Interviewer: What is the target?

Designer: Fimbrin, or pilin, the major subunit of type 1 fimbriae, from Pseudomonadota. The site is mostly loops, with a little strand.

Interviewer: The target sequence is: MKKLLLSTLVVSSLGLASQFAAAADGTITFNGQVTSNTCTINGGTPDFTVTLPTVAAGTLSASGNTAGRTSFNIALTSCTGSSAHTYFEAGPTTDSAGRLMLTTGSTASNVQIQLLNGSDQTLVKAGFADASQNSLSASISGGSATLTYYAEYYATGAAGAGSANSSVMYTIAYN

The starting design, a 79-residue minibinder, is: GEIREYPPPPYPGAKLYYKLEYRDRRGELRAFHLIYVEARRRFRLWEYRDGKYRLLRRLDSEEEAEEVIREVREIARRA

This is the structural model for those sequences.
Amino acid sequence: MKKLLLSTLVVSSLGLASQFAAAADGTITFNGQVTSNTCTINGGTPDFTVTLPTVAAGTLSASGNTAGRTSFNIALTSCTGSSAHTYFEAGPTTDSAGRLMLTTGSTASNVQIQLLNGSDQTLVKAGFADASQNSLSASISGGSATLTYYAEYYATGAAGAGSANSSVMYTIAYN
Amino acid sequence: GEIREYPPPPYPGAKLYYKLEYRDRRGELRAFHLIYVEARRRFRLWEYRDGKYRLLRRLDSEEEAEEVIREVREIARRA
Repeated sequence: MKKLLLSTLVVSSLGLASQFAAAADGTITFNGQVTSNTCTINGGTPDFTVTLPTVAAGTLSASGNTAGRTSFNIALTSCTGSSAHTYFEAGPTTDSAGRLMLTTGSTASNVQIQLLNGSDQTLVKAGFADASQNSLSASISGGSATLTYYAEYYATGAAGAGSANSSVMYTIAYN
Repeated sequence: GEIREYPPPPYPGAKLYYKLEYRDRRGELRAFHLIYVEARRRFRLWEYRDGKYRLLRRLDSEEEAEEVIREVREIARRA
């Protein structure tokens, strides 16, 4: 019967559906670890100040200009685990470009703070999701690591002179 | 005091949900920022006062966030 050929195709489709029964159900593997990874941050004083140099507004005369690149470190000691990075958390200064806006009371105009990795000077996108920030890890060796970054002025237009202060909350993330 | 409100811009990883700036009775600049942090699944209310930001509250729902917006508006109006 010609409908037996069509039923054979339907049985073949049911044979594909019986793949759920014959092929056994799929496997989902969950690999995970619960850890007490911690470090002592900056010898127990995790709040710190980075002082940027005073720069002339003329060095920041057009959008995309940068000036005053200054290195800073976060010292990690008494660590558990094998590597760590900084998670720069979203806060009142973080913006959609991943830079830090100035504090509300700052008086400079068209200026932001840009963060970079110390190891390769690639941009860090503060306030983005952890996986999207490009905050690079450092290896923990002998219970210690140093996380190195740069901060710099970034012009969003021709800069106006004034105070240029900012801040960001951070968490040490362990890999 | 003078009140300025800002609509939140969208951006990856976090959202500025609400921002309010005003001057208090002494003329000092004050602000509140309400930020939704996607990684934390939580709103965070920040206060700007005396040149610094301070995290005031962690909120777990839009209902709490809307209530806080009403509260900070009233604080600014009384200033």

What is the evidence?

Designer: All structures and outcomes here are computed, and no binding has been measured. The binder's sheet lies against the target's Gly91, Pro92, Met169 and the loop around Thr104, while two binder arginines pair with the target's Glu89.

Interviewer: What does the first trial, L29R, do?

Designer: Predicted binding is much weaker. The binder's Leu29, on strand 4, rests against the target's Thr104, and with arginine the model finds no reliable placement. A long, charged side chain probably suits that small contact poorly.

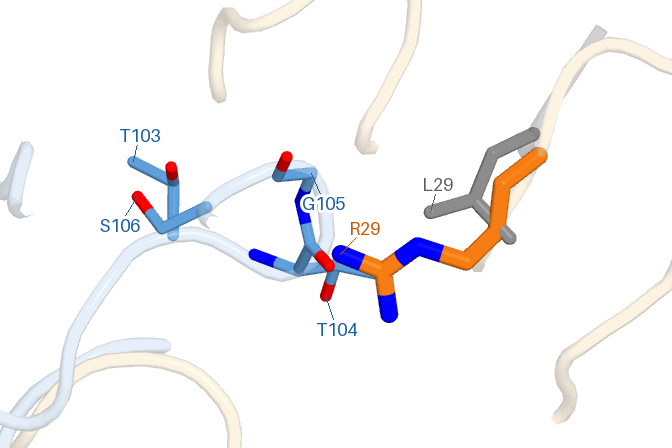
L29R overlaid on the earlier pose near target Thr104 and Gly105, with the old side chain gray, the new one orange and target residues blue. These views use one predicted model apiece and draw its polar contacts as dashes; the description keeps to bonds found in a majority of the models.

Interviewer: And P12A+R42E?

Designer: That is expected to enhance affinity, so it becomes the baseline. In a binder loop, Pro12 lay against the target's Phe128; Ala12 meets Ser96 instead, which the binder's Tyr11 lets go. Position 42, on strand 5, has no lasting contact either way. Alanine frees a backbone NH and may let the loop settle differently, but neither swap is tested alone.

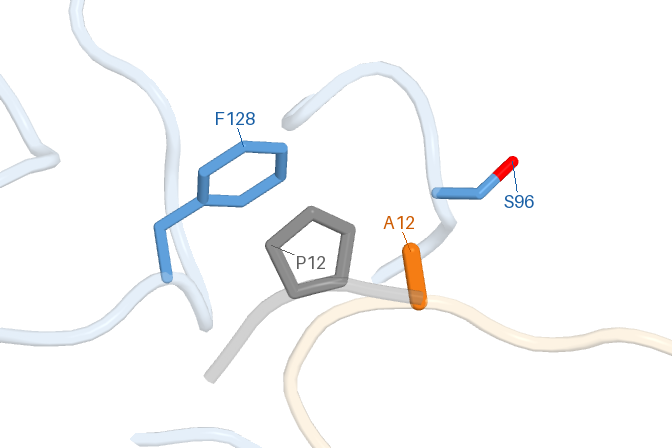
P12A beside target Ser96 and Phe128.

Interviewer: What about A12K+R44L?

Designer: It is far less likely to bind, by the model, and no dependable pose emerges. Lysine puts length and charge where the binder's Ala12 met the target's Ser96. On strand 5, leucine cannot replace Arg44's salt bridge to the target's Glu89. Either could be responsible.

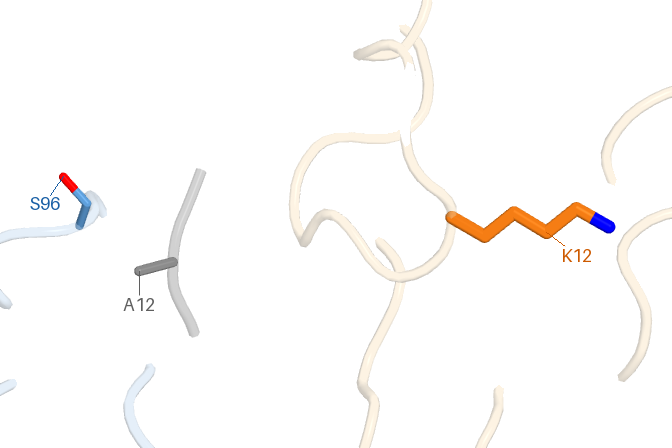
A12K overlaid on the earlier pose, beside target Ser96.

Interviewer: How does Y11L fare?

Designer: The modelled interaction gets stronger, and the swap is carried forward. Tyr11, on binder strand 2, leaned on the target's Asp95; leucine only grazes that residue and several others, including Pro92 and Met101. The binder's Ala12, however, gains a backbone-to-backbone hydrogen bond with the target's Thr94 and contact with Gly127. The smaller side chain seems to let its neighbour draw closer.

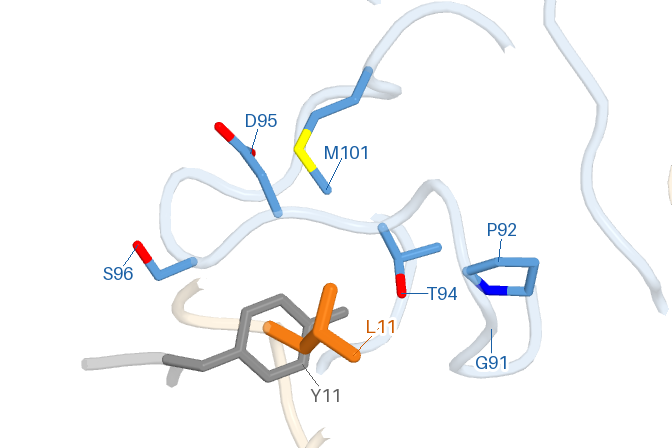
Y11L among target Pro92, Thr94, Asp95, Ser96 and Met101.

Interviewer: What happens with Y53N?

Designer: It is predicted to diminish binding sharply. Tyr53, on binder strand 6, covers the target's Pro92, Thr93 and Thr103 and hydrogen-bonds to the Thr104 backbone. Asparagine loses that bond and merely brushes the surface. It is polar, but apparently lacks the reach and breadth needed, and an added backbone hydrogen bond from the binder's Ala12 to Thr94 does not compensate.

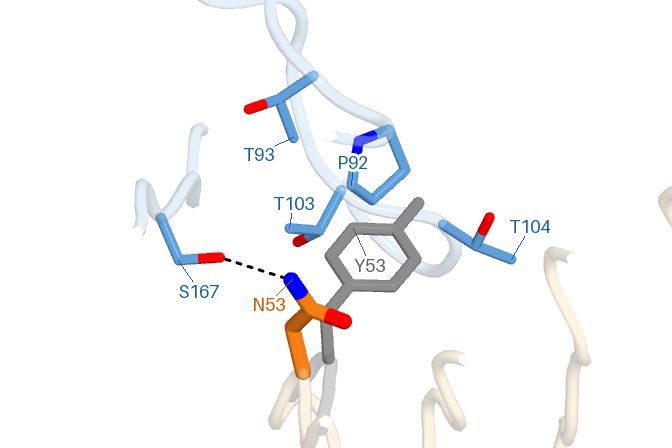
Y53N near target Pro92, Thr93, Thr103 and Thr104.

Interviewer: And R44K+Y53H?

Designer: Predicted binding is far weaker, although much is preserved. The binder's Lys44 still pairs with the target's Glu89, and His53 keeps Pro92, Thr103 and the bond to the Thr104 backbone. The smaller ring loses Thr93, and the binder's Glu21 trades its hydrogen bond to Thr104 for simple contact. These modest differences don't fully explain the drop or single out either swap.

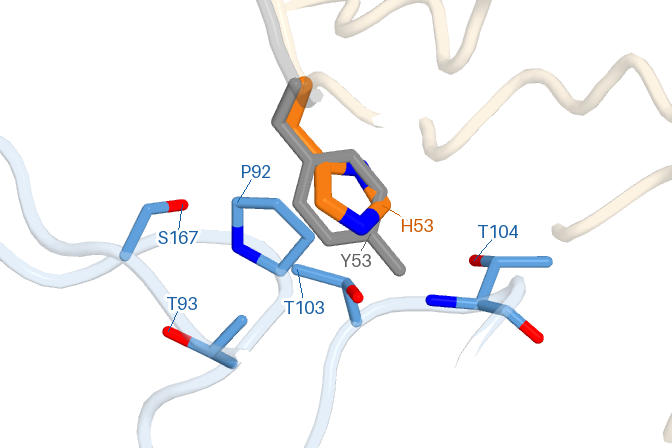
Y53H near target Pro92, Thr93, Thr103 and Thr104.

Interviewer: What comes of A12L+R40N?

Designer: The pair is expected to reduce affinity greatly, and the binder shifts. Leu12 skims the target's Phe128 and Ala129, without alanine's backbone bond to Thr94. In another binder loop, neutral Asn40 gives up arginine's salt bridge to the target's Glu89, and Arg44 loses its bridge too. New contacts with the target's Ser96 and Met101 seem a poor exchange for those anchors.

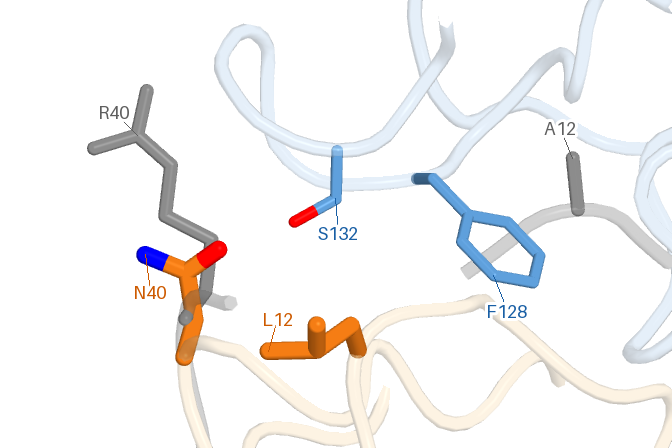
A12L+R40N near target Phe128 and Ser132, with the old binder overlaid on the new pose.

Interviewer: What about A12I+V37F?

Designer: The model makes it much less likely to bind and cannot place it with confidence. The binder's Ala12 fitted against the target's Gly127 and Phe128, while Val37, on strand 4, only grazed Ala90. Both swaps add bulk, so crowding is plausible at either spot.

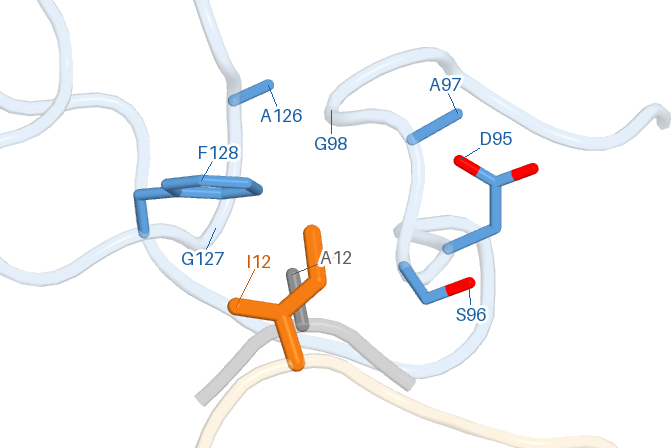
A12I near target Asp95, Ser96, Gly127 and Phe128.

Interviewer: And G13M?

Designer: The modelled interaction gets much weaker. Gly13, in the same binder loop as Ala12, lightly touched the target's Ala90 and Gly127. Methionine reaches Phe128, and Ala12 adds contact with Asp95, so contacts don't explain the result. The loop may need glycine's small size or its backbone freedom.

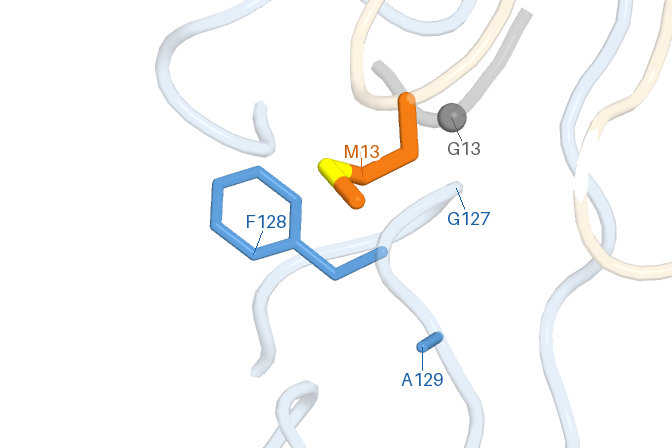
G13M beside target Gly127, Phe128 and Ala129.

Interviewer: How does A12L+H33M do?

Designer: It is predicted to diminish binding heavily. On binder strand 4, Met33 lies against the target's Pro92 just as histidine did. Leu12, though, keeps no lasting contact, forfeiting Thr94, Gly127 and Phe128. That suggests position 12 has little room, although its larger side chains have always come with a second swap.

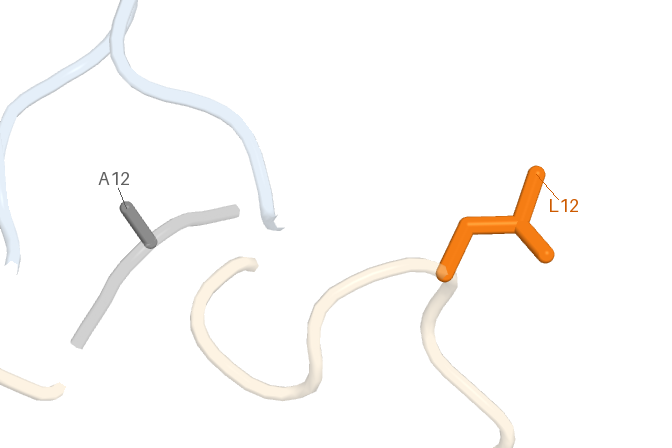
A12L, with the old binder overlaid on the new pose and no target residue close enough to draw.

Interviewer: What does L11I+Y53L give?

Designer: Much weaker predicted binding. The binder's Ile11, like leucine, only brushes the target. Leu53 keeps the target's Pro92 and Thr103 but loses Thr93, and its side chain cannot hydrogen-bond to Thr104. The binder's His33 and Tyr48 form new bonds to Thr104, while Ile35 leaves Pro92 and Tyr48 leaves Gly105. The swaps aren't separated, but every replacement for Tyr53 has lost Thr93, suggesting that its full reach matters.

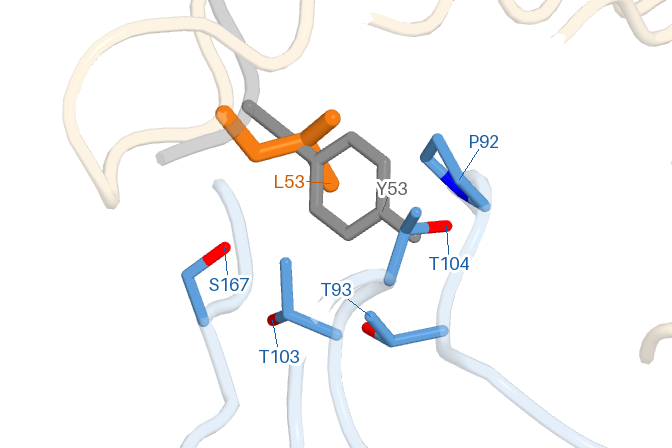
Y53L near target Pro92, Thr93, Thr103 and Thr104.

Interviewer: And P9A+L56V?

Designer: These are predicted to boost binding, and both join the baseline. Neither position, on binder strands 2 and 6, holds a lasting target contact before or after. The only gain is that the binder's Ala12 now also nestles against the target's Thr94. The effect may be indirect, through the binder's shape, and neither swap can take sole credit.

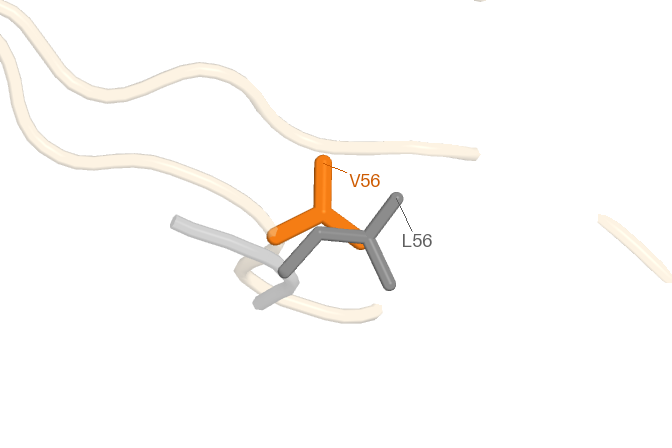
L56V, with no target residue close enough to draw.

Interviewer: What about Y48N?

Designer: Expected affinity is greatly reduced. Tyr48, on binder strand 5, spans the target's Thr103, Thr104 and Gly105 and hydrogen-bonds to the Gly105 backbone. Asparagine bonds to the Thr104 backbone instead but loses that coverage, and the binder's Trp46 comes off Gly91. Other binder residues pick up contacts with Thr104, yet they seem unable to stand in for the ring.

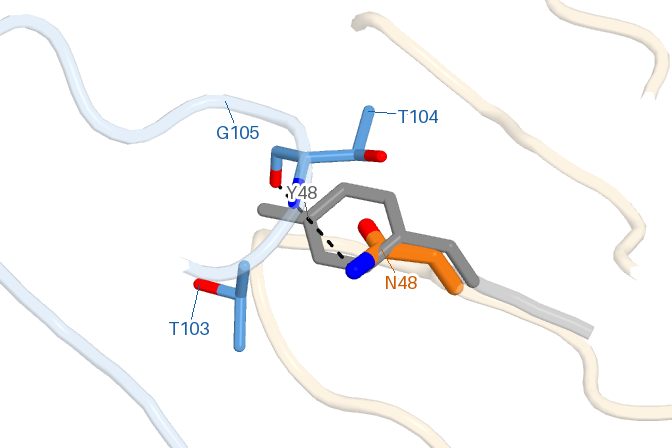
Y48N beside target Thr103, Thr104 and Gly105.

Interviewer: How does E21T turn out?

Designer: Predicted binding is about the same, so the baseline stays. Glu21, on binder strand 3, hydrogen-bonds to the target's Thr104, which the shorter threonine hardly reaches. The binder's His33 and Tyr53 gain hydrogen bonds to Thr104 and may make up the difference.

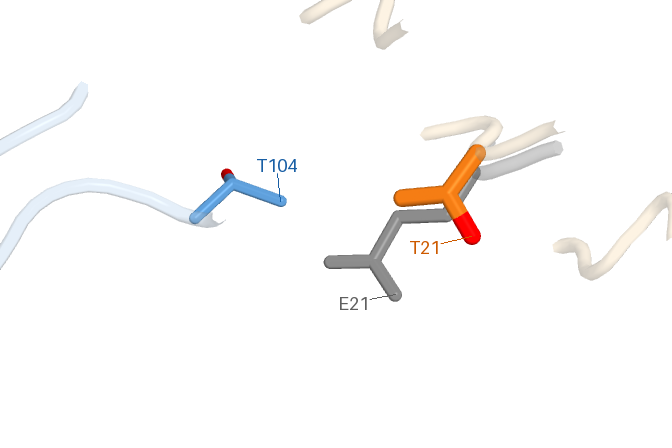
E21T beside target Thr104.

Interviewer: And P10Y+Y48Q?

Designer: This variant is far less likely to bind, by the model. On binder strand 2, Tyr10 grazes the target's Ser96, where proline had no lasting contact. Gln48 touches Thr104 and bonds to its backbone, but loses Thr103 and Gly105, and the binder's Trp46 again leaves Gly91. The resemblance to Y48N points to the missing ring, though P10Y may contribute.

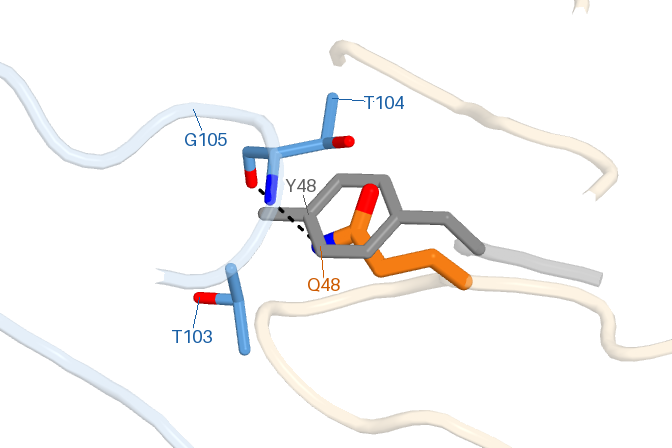
Y48Q beside target Thr103, Thr104 and Gly105.

Interviewer: What does A31G+L55I do?

Designer: The modelled interaction is essentially unchanged, and the pair isn't kept. On binder strand 4, glycine gives up Ala31's faint touch on the target's Thr104. On strand 6, Ile55 meets the target's Met169 as leucine did, one nonpolar side chain replacing another of equal size. The binder's Tyr48 loses Thr103, perhaps offset by added contacts from Glu21 and Tyr53 to Thr104.

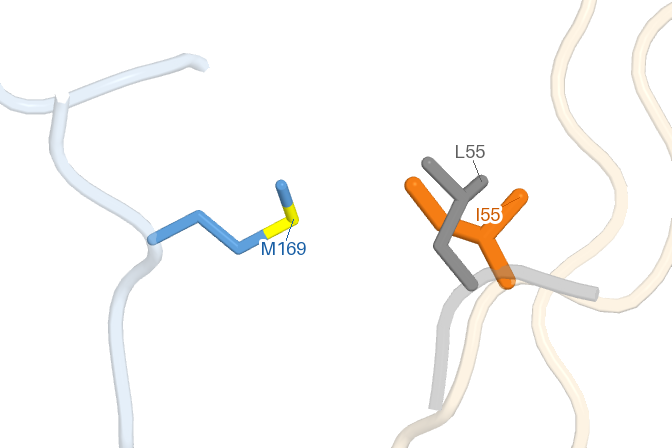
L55I beside target Met169.

Interviewer: What about W46R?

Designer: Predicted binding becomes far weaker, with no trustworthy pose. Trp46, on binder strand 5, lays its broad ring against the target's Gly91, Pro92 and Met169. That patch is largely nonpolar, so arginine probably both removes a close fit and introduces a poorly accommodated charge.

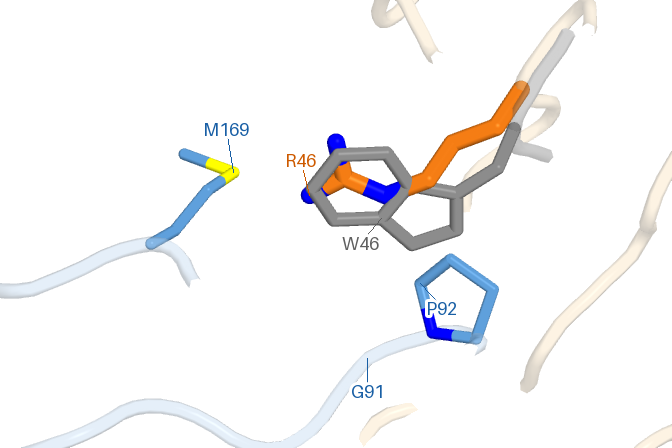
W46R near target Gly91, Pro92 and Met169.

Interviewer: And A31Y+I35V?

Designer: They are expected to reduce affinity substantially. Both sit on binder strand 4. Val35 retains isoleucine's contacts with the target's Gly91 and Pro92, while Tyr31 presses on Thr104, which alanine only brushed. The binder's Leu29 loses Thr104, Glu21 loses its hydrogen bond there as Tyr53 gains one, and Trp46 leaves Gly91. The new ring may displace its neighbours, though the smaller valine could matter too.

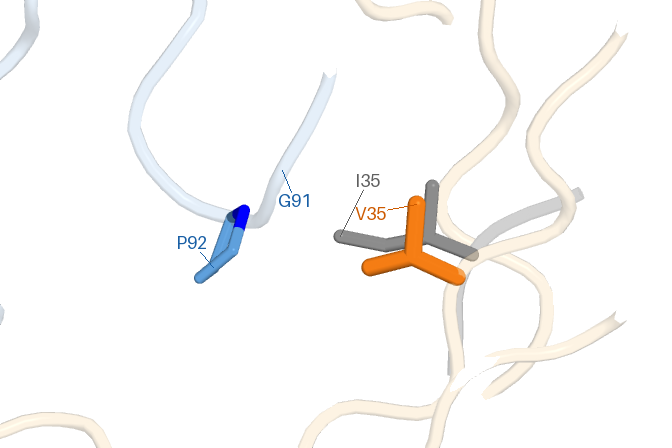
I35V beside target Gly91 and Pro92.

Interviewer: Which design is best overall?

Designer: The one carrying P9A+Y11L+P12A+R42E+L56V. Its predicted binding is much stronger than the starting design's, and the model is confident in its interface.

Its sequence is: GEIREYPPAPLAGAKLYYKLEYRDRRGELRAFHLIYVEARREFRLWEYRDGKYRLVRRLDSEEEAEEVIREVREIARRA

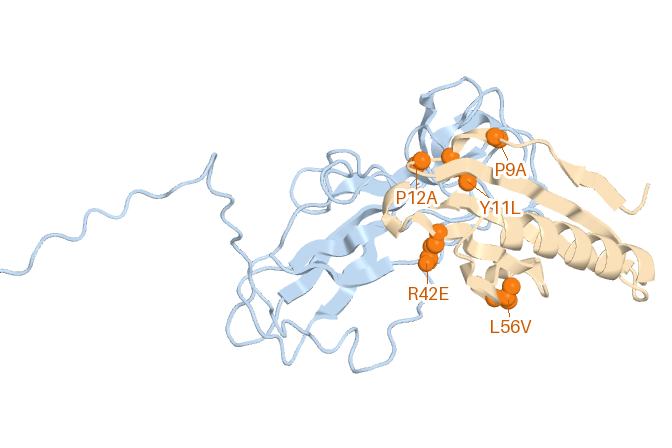
The whole final complex, with the target pale blue, the binder pale orange and side chains that differ from the start as orange spheres.

Interviewer: So what does this target want from a binder?

Designer: The predictions favor broad aromatic side chains on the binder's sheet: Trp46 over the target's Gly91, Pro92 and Met169, and Tyr48 and Tyr53 covering the Thr103 region while hydrogen-bonding to its loop's backbone. Around them, the binder's His33, Ile35 and Leu55 extend the packing, and Leu29 suits the target's Thr104. Arg40 and Arg44 supply positive charge for the target's Glu89, though neither is tested alone.

They also favor leucine over tyrosine at binder position 11, followed by a compact Ala12 and Gly13, with the Ala12 backbone bonding to the target's Thr94. Binder positions 21 and 55 appear to tolerate modest changes. The things to avoid are arginine at 29 or 46, smaller replacements for Tyr48 and Tyr53, and added bulk at 13, probably at 12 and possibly at 31, even when it creates a new contact.